# A nanobody at the aromatic face of an ABM domain

A tyrosine on one of the target's helices, part flat ring and part polar tip, marked a site lined with phenylalanines and leucines. The target was a bacterial ABM domain-containing protein, and the binder was a nanobody.

Target sequence: MAQVAFHNSYKLKKGVSTAEFVRVVEQLNREYISKQRGYLSFELLVDGETWADITKFETKEDAETFARCGTPNAFAQKFYSFINLNSCTSHLYTIEKTFQ

Starting nanobody: QVQLQESGGGLVQAGGSLRLSCTTSGRTSDLVFISWFRQAPGEEREFVGAILLVSGETYYADSVKGRFTISRDNAKNTFYLQMNSLKTEDTAVYYCAAKDSYYAFRRPEFYNYWGQGTQVTVSS

The two are predicted to dock like this:
Amino acid sequence: MAQVAFHNSYKLKKGVSTAEFVRVVEQLNREYISKQRGYLSFELLVDGETWADITKFETKEDAETFARCGTPNAFAQKFYSFINLNSCTSHLYTIEKTFQ
Amino acid sequence: QVQLQESGGGLVQAGGSLRLSCTTSGRTSDLVFISWFRQAPGEEREFVGAILLVSGETYYADSVKGRFTISRDNAKNTFYLQMNSLKTEDTAVYYCAAKDSYYAFRRPEFYNYWGQGTQVTVSS
């Protein structure tokens, strides 16, 4: 039962390697995100210069805990070093319905 | 483990200025952002601005950009919100908040620590 999608949208800083960014995101997911309580899935998306990630959780509480808790510093610092934080927006969506 | 105390609120005439202070104490070494939010009666808390502690870079809501400035005094663990060219729509309770993560720094529901708030009233 997927209950919540945590959605973040952003642009990368000028001049950063997108291939390196994707590798860092893969490592962050493997080492941290996928181990979080209630974790269901993680997707990294791109459209032109706009990137997004979507993490799905079993419950609203699990997603809120993830959004509030600090990411372990080494992976978090590396990940956020790629992101233009001024461009970042975040939403916590309740998954109202899934249509097959 | 982190305590925040706002001060400096009050009544000010439109076009005037006011400086709010936020003093931090406790276990502050893991904090990522110090931010200001405001809440007018009957409204939800609204993002005003943030400072990223590792770099000192600041971010502002469009409604206050160019009028409000966040600064810090490293020696006193104090952060300031300088509010210039105040308008009646700036009337609100202003909150200092802190978080120990990077995501969603404009969203009040993702902040770990909050001050009690200080009232700012801008009269016409």

All structures and binding effects here came from computation, not experiment. Residues are numbered sequentially along each chain, not by an antibody convention.

That tyrosine was the target's Tyr80. At the start, Tyr102 and Tyr103 of the binder's CDR3 loop both rested against it, while Tyr59 of CDR2 lay on the target's Leu85 and Asn86.

## CDR3 around the target's Ala67 and Arg68

The first round, S101M, left the design about as likely to bind, by the model. Serine had hydrogen-bonded to the target backbone at Ala67 and Arg68. Methionine instead leaned on the target's Cys69, and binder Asp30 met target Pro72. Packing may have offset the lost bonds, but the replacement was not kept.

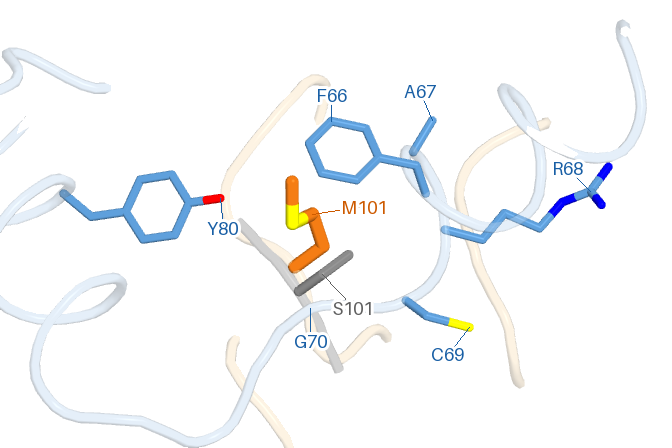
S101M near target Ala67, Arg68 and Cys69, with the old side chain gray, the new one orange and target residues blue. Dashes in these pictures mark polar contacts in a single prediction; the text follows the consensus of the predictions, so the two can differ.

Y102W made no real difference to predicted binding and was set aside. Tyrosine had covered the target's Tyr80 and Leu85, whereas tryptophan covered Gln77 and Tyr80, and binder Arg106 lost a hydrogen bond to target Asn86. Another large ring seemed an adequate substitute.

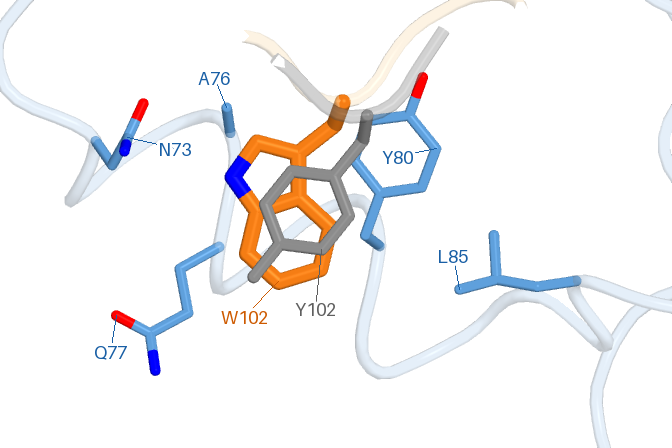
Y102W beside target Gln77, Tyr80 and Leu85.

With F110D, the model judged binding less likely, so phenylalanine stayed. Its ring had rested on the target's Ala67 and Leu92. The variant could not be placed reliably, leaving its contacts unknown, though a short, charged side chain would plausibly suit that greasy patch poorly.

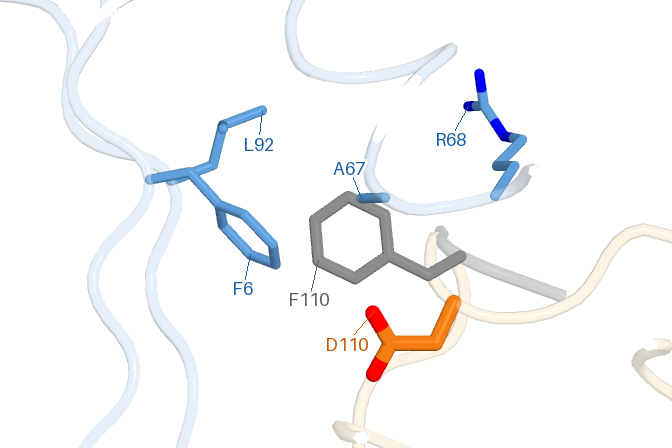
F110D, laid onto the earlier design's pose, with target Ala67 and Leu92.

F110L, at the same position, came out level in the prediction and was not adopted. Leucine retained the target's Ala67 and Leu92 and added Glu64. Binder Asn112 reached target Arg68, while binder Arg106 lost a hydrogen bond to target Asn86. Nonpolar bulk apparently mattered more here than aromaticity.

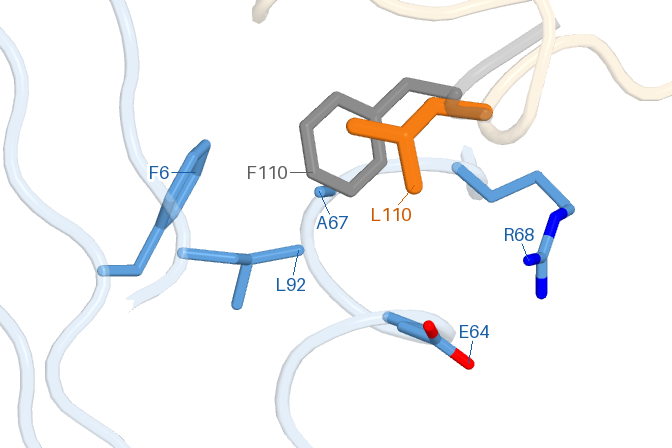
F110L among target Glu64, Ala67 and Leu92.

Next came E109L, and the modelled chance of binding hardly moved. Glutamate and leucine both bonded to the target's Arg68 through their own backbone, which probably explained why the side chain mattered little. Glutamate remained.

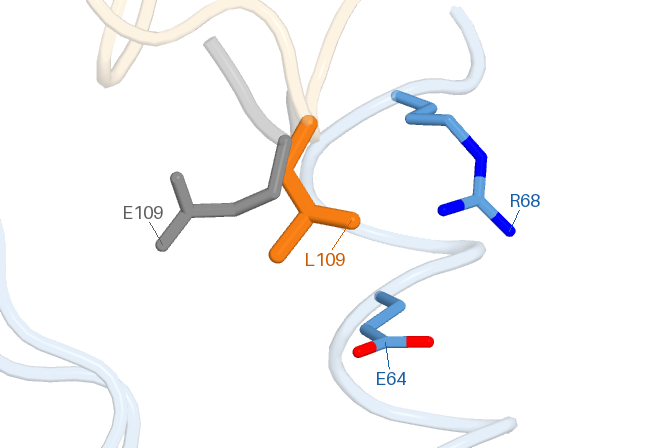
E109L next to target Glu64 and Arg68.

S101T was about as likely to bind as the starting design, by the model, and went no further. Threonine preserved serine's hydrogen bond to the target backbone at Ala67, gave up the one at Arg68, and settled against Cys69 and Gly70. It looked like an even trade.

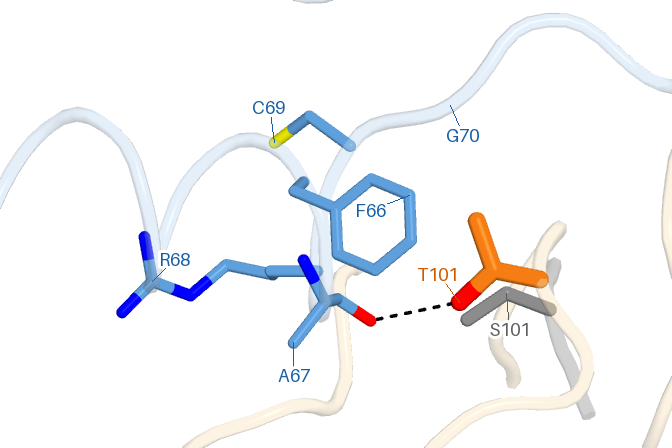
S101T alongside target Ala67, Arg68, Cys69 and Gly70.

## CDR3 from position 100 to 104

The replacement D100L made binding far more likely, by the model, and gave a new best design so far. Aspartate had only grazed the target's Arg68, Cys69 and Gly70, and leucine merely brushed Arg68 and Gly70, so direct contacts did not explain the gain. Binder Tyr103, however, now reached target Tyr10 and Cys88. Exchanging a charge for a nonpolar group may have let the loop settle differently.

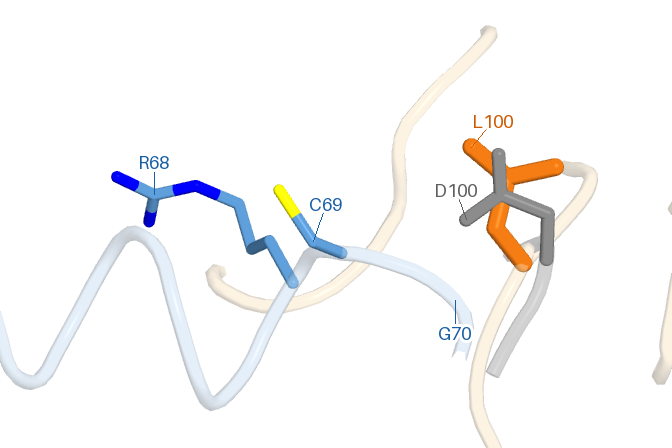
D100L near target Arg68, Cys69 and Gly70.

On that Leu100 background, Y103D left the computed likelihood of binding roughly unchanged and was not kept. Tyrosine had spread across target residues including Phe6, Tyr10, Phe79 and Tyr80, and hydrogen-bonded to Asp53. Aspartate touched the target's Phe6 and hydrogen-bonded to Tyr80. Binder Arg106 lost a bond, but new contacts from binder Lys99, Ala104 and Phe110 may have compensated. A well-connected residue thus appeared dispensable.

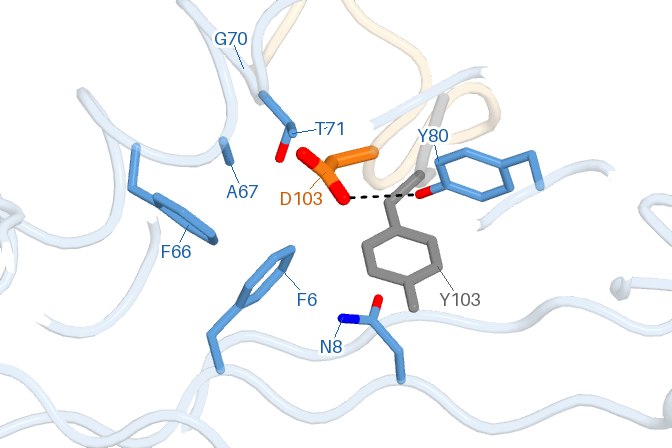
Y103D with target Phe6, Asn8 and Tyr80.

After A104Q, the design was far less likely to bind in the model, and alanine was retained. Its backbone had hydrogen-bonded to Ser90, on a target strand, which glutamine scarcely reached. Binder Tyr103 also left target Asn8 and Tyr10 and met Ala67. The longer side chain perhaps kept the loop from approaching the strand.

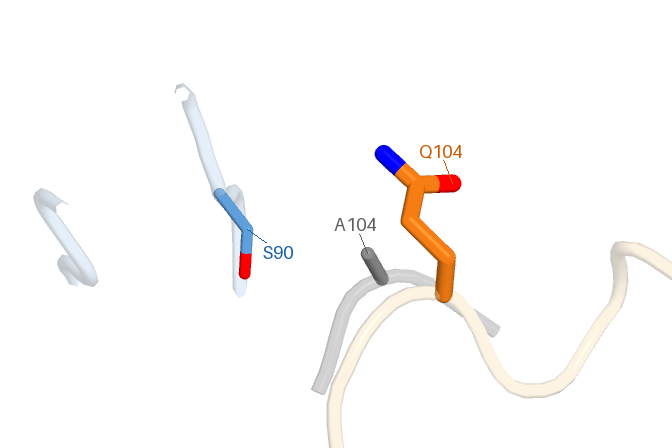
A104Q beside target Ser90.

Y102R sharply lowered the predicted chance of binding and was discarded. Tyrosine had lain against the target's Ala76, Tyr80 and Leu85; arginine lost Ala76 and hydrogen-bonded to Gln77. Despite some new packing elsewhere, binder Tyr103 came away from target Tyr10, Asp53 and Tyr80. The added bond seemingly could not make up for the missing ring.

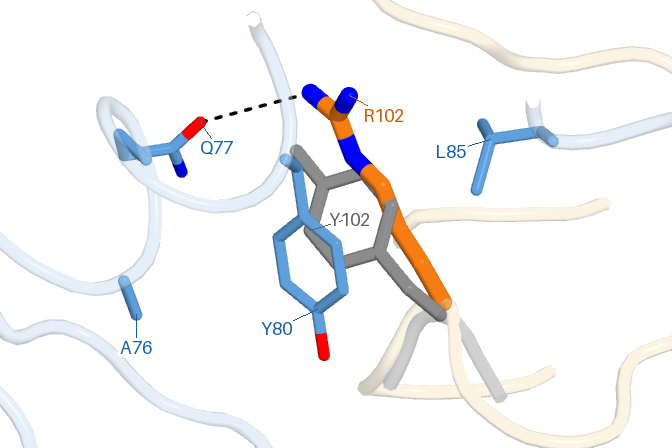
Y102R among target Ala76, Gln77, Tyr80 and Leu85.

The model rated Y102F less likely to bind, so tyrosine stayed. Phenylalanine held the target's Tyr80 and Leu85 but not Ala76. Binder Ser29 and Leu100 gained contacts, while binder Tyr103 lost target Tyr10, Phe79 and Tyr80. Since tryptophan had been tolerated earlier, a ring with extra reach or a polar group may have helped seat the loop.

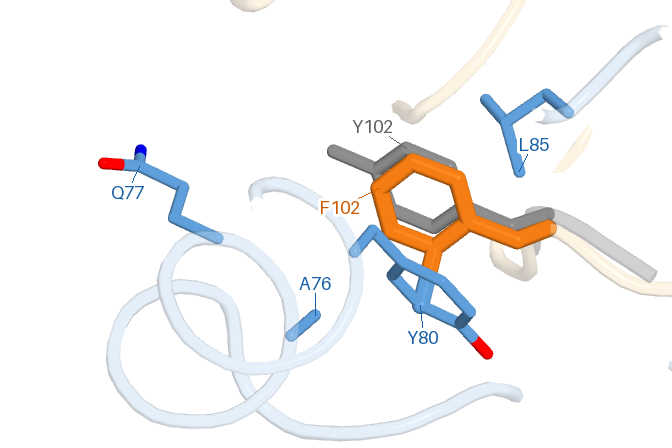
Y102F with target Ala76, Tyr80 and Leu85.

## CDR2, CDR1 and the surface around the target's Tyr80

In CDR2, Y59M produced a design far more likely to bind, by the model, and it became the best design so far. Both side chains rested on the target's Leu85 and Asn86, so the difference appeared among their neighbours. Binder Glu57 formed a salt bridge with target Lys13 and touched Leu85, and the backbone of binder Tyr60 bonded to target Asn86, although binder Tyr102 and Tyr103 shed some packing. A slimmer, flexible side chain probably let CDR2 fit more closely.

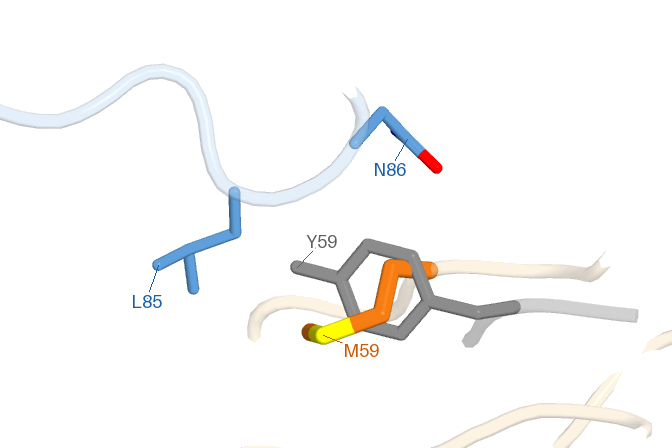
Y59M against target Leu85 and Asn86.

Y103V raised the modelled likelihood of binding and was carried forward with Leu100 and Met59. Valine kept tyrosine's contacts with the target's Phe6, Phe66 and Ala67 but released Tyr80, which binder Phe33 and Leu52 now met. Binder Ser29 gained a backbone bond to target Asn73, while binder Tyr102 left target Gln77. A smaller residue may have made room for the other loops, with valine suiting the phenylalanines better than aspartate had.

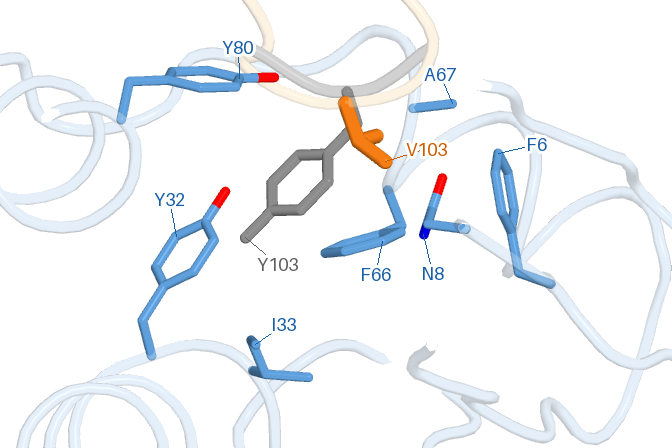
Y103V among target Phe6, Phe66, Ala67 and Tyr80.

A round in CDR1, V32T, left predicted binding much as it was, and valine remained. It had only skimmed the target's Thr71, Asn73 and Ala76, and threonine was similarly peripheral to Asn73 and Ala76. With so little contact, a hydroxyl presumably had little to change.

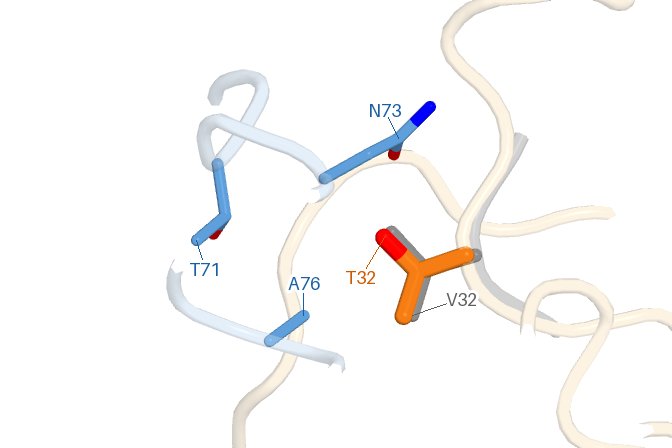
V32T near target Thr71, Asn73 and Ala76.

M59Y restored the original residue and, by the model, made binding far less likely. Tyrosine still touched the target's Leu85 and Asn86, but binder Phe33 and Leu52 lost target Tyr80, and binder Ser29 lost its bond to target Asn73. This supported the idea that position 59 influenced how the wider surface seated. Methionine was kept.

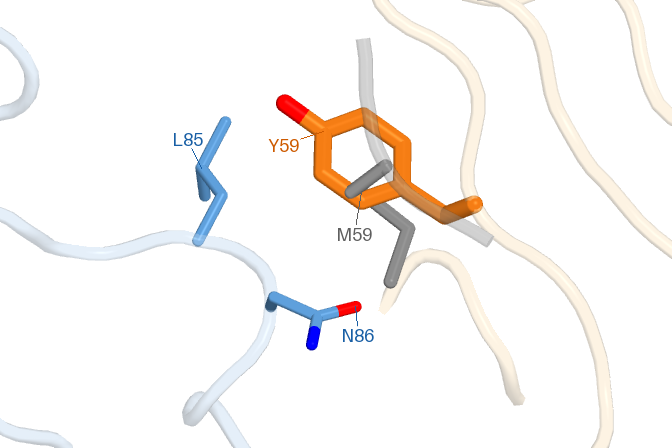
M59Y beside target Leu85 and Asn86.

Binding became far less likely in the model with Y102Q, which was dropped. By now the tyrosine nestled among the target's Phe66, Thr71, Ala76, Phe79 and Tyr80. Glutamine preserved the backbone hydrogen bonds and packing with Thr71 and Tyr80 but missed the rest, and binder Phe105 lost target Tyr80. The likely cost was an underfilled aromatic pocket.

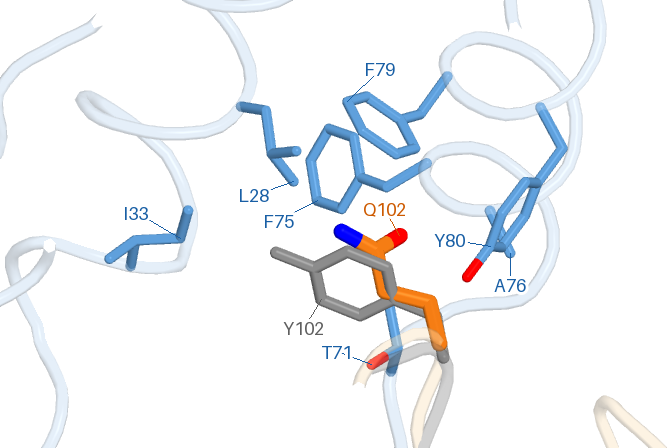
Y102Q surrounded by target Thr71, Ala76, Phe79 and Tyr80.

S29F was neither clearly more nor less likely to bind, by the model, and serine stayed. Either residue hydrogen-bonded to the target's Asn73 through its backbone, and the ring found no new partner.

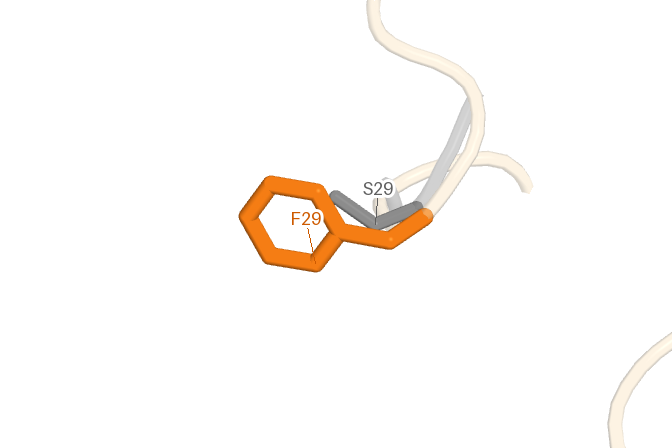
S29F, with no target residue close enough to be drawn.

## The whole interface

The overall best design was Y59M/D100L/Y103V. By the model it was far more likely to bind than the start, and its interface was predicted with confidence.

Final nanobody: QVQLQESGGGLVQAGGSLRLSCTTSGRTSDLVFISWFRQAPGEEREFVGAILLVSGETMYADSVKGRFTISRDNAKNTFYLQMNSLKTEDTAVYYCAAKLSYVAFRRPEFYNYWGQGTQVTVSS

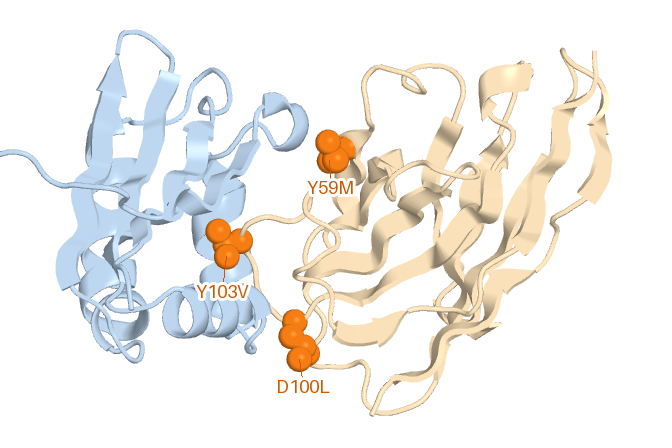
The final complex, with the target pale blue, the binder pale orange and the side chains changed by Y59M/D100L/Y103V as orange spheres.

What did this target want? The predictions favored a binder whose loops shared the target's Tyr80, through binder Phe33, Leu52, Tyr102 and Phe105. Around that core, binder Lys99, Ser101, Arg106 and Arg107 hydrogen-bonded to the target backbone, and binder Glu57 paired with target Lys13.

On the binder, they favored tyrosine at 102, with tryptophan tolerated in the starting design, along with flexible methionine at 59, leucine over aspartate at 100, compact valine at 103, small alanine at 104 and a nonpolar side chain at 110. Positions 29, 32, 101 and 109 were indifferent to the replacements tried. The choices to avoid, by the model, were tyrosine at 59, glutamine at 104, aspartate at 110, and phenylalanine or, especially, arginine or glutamine at 102.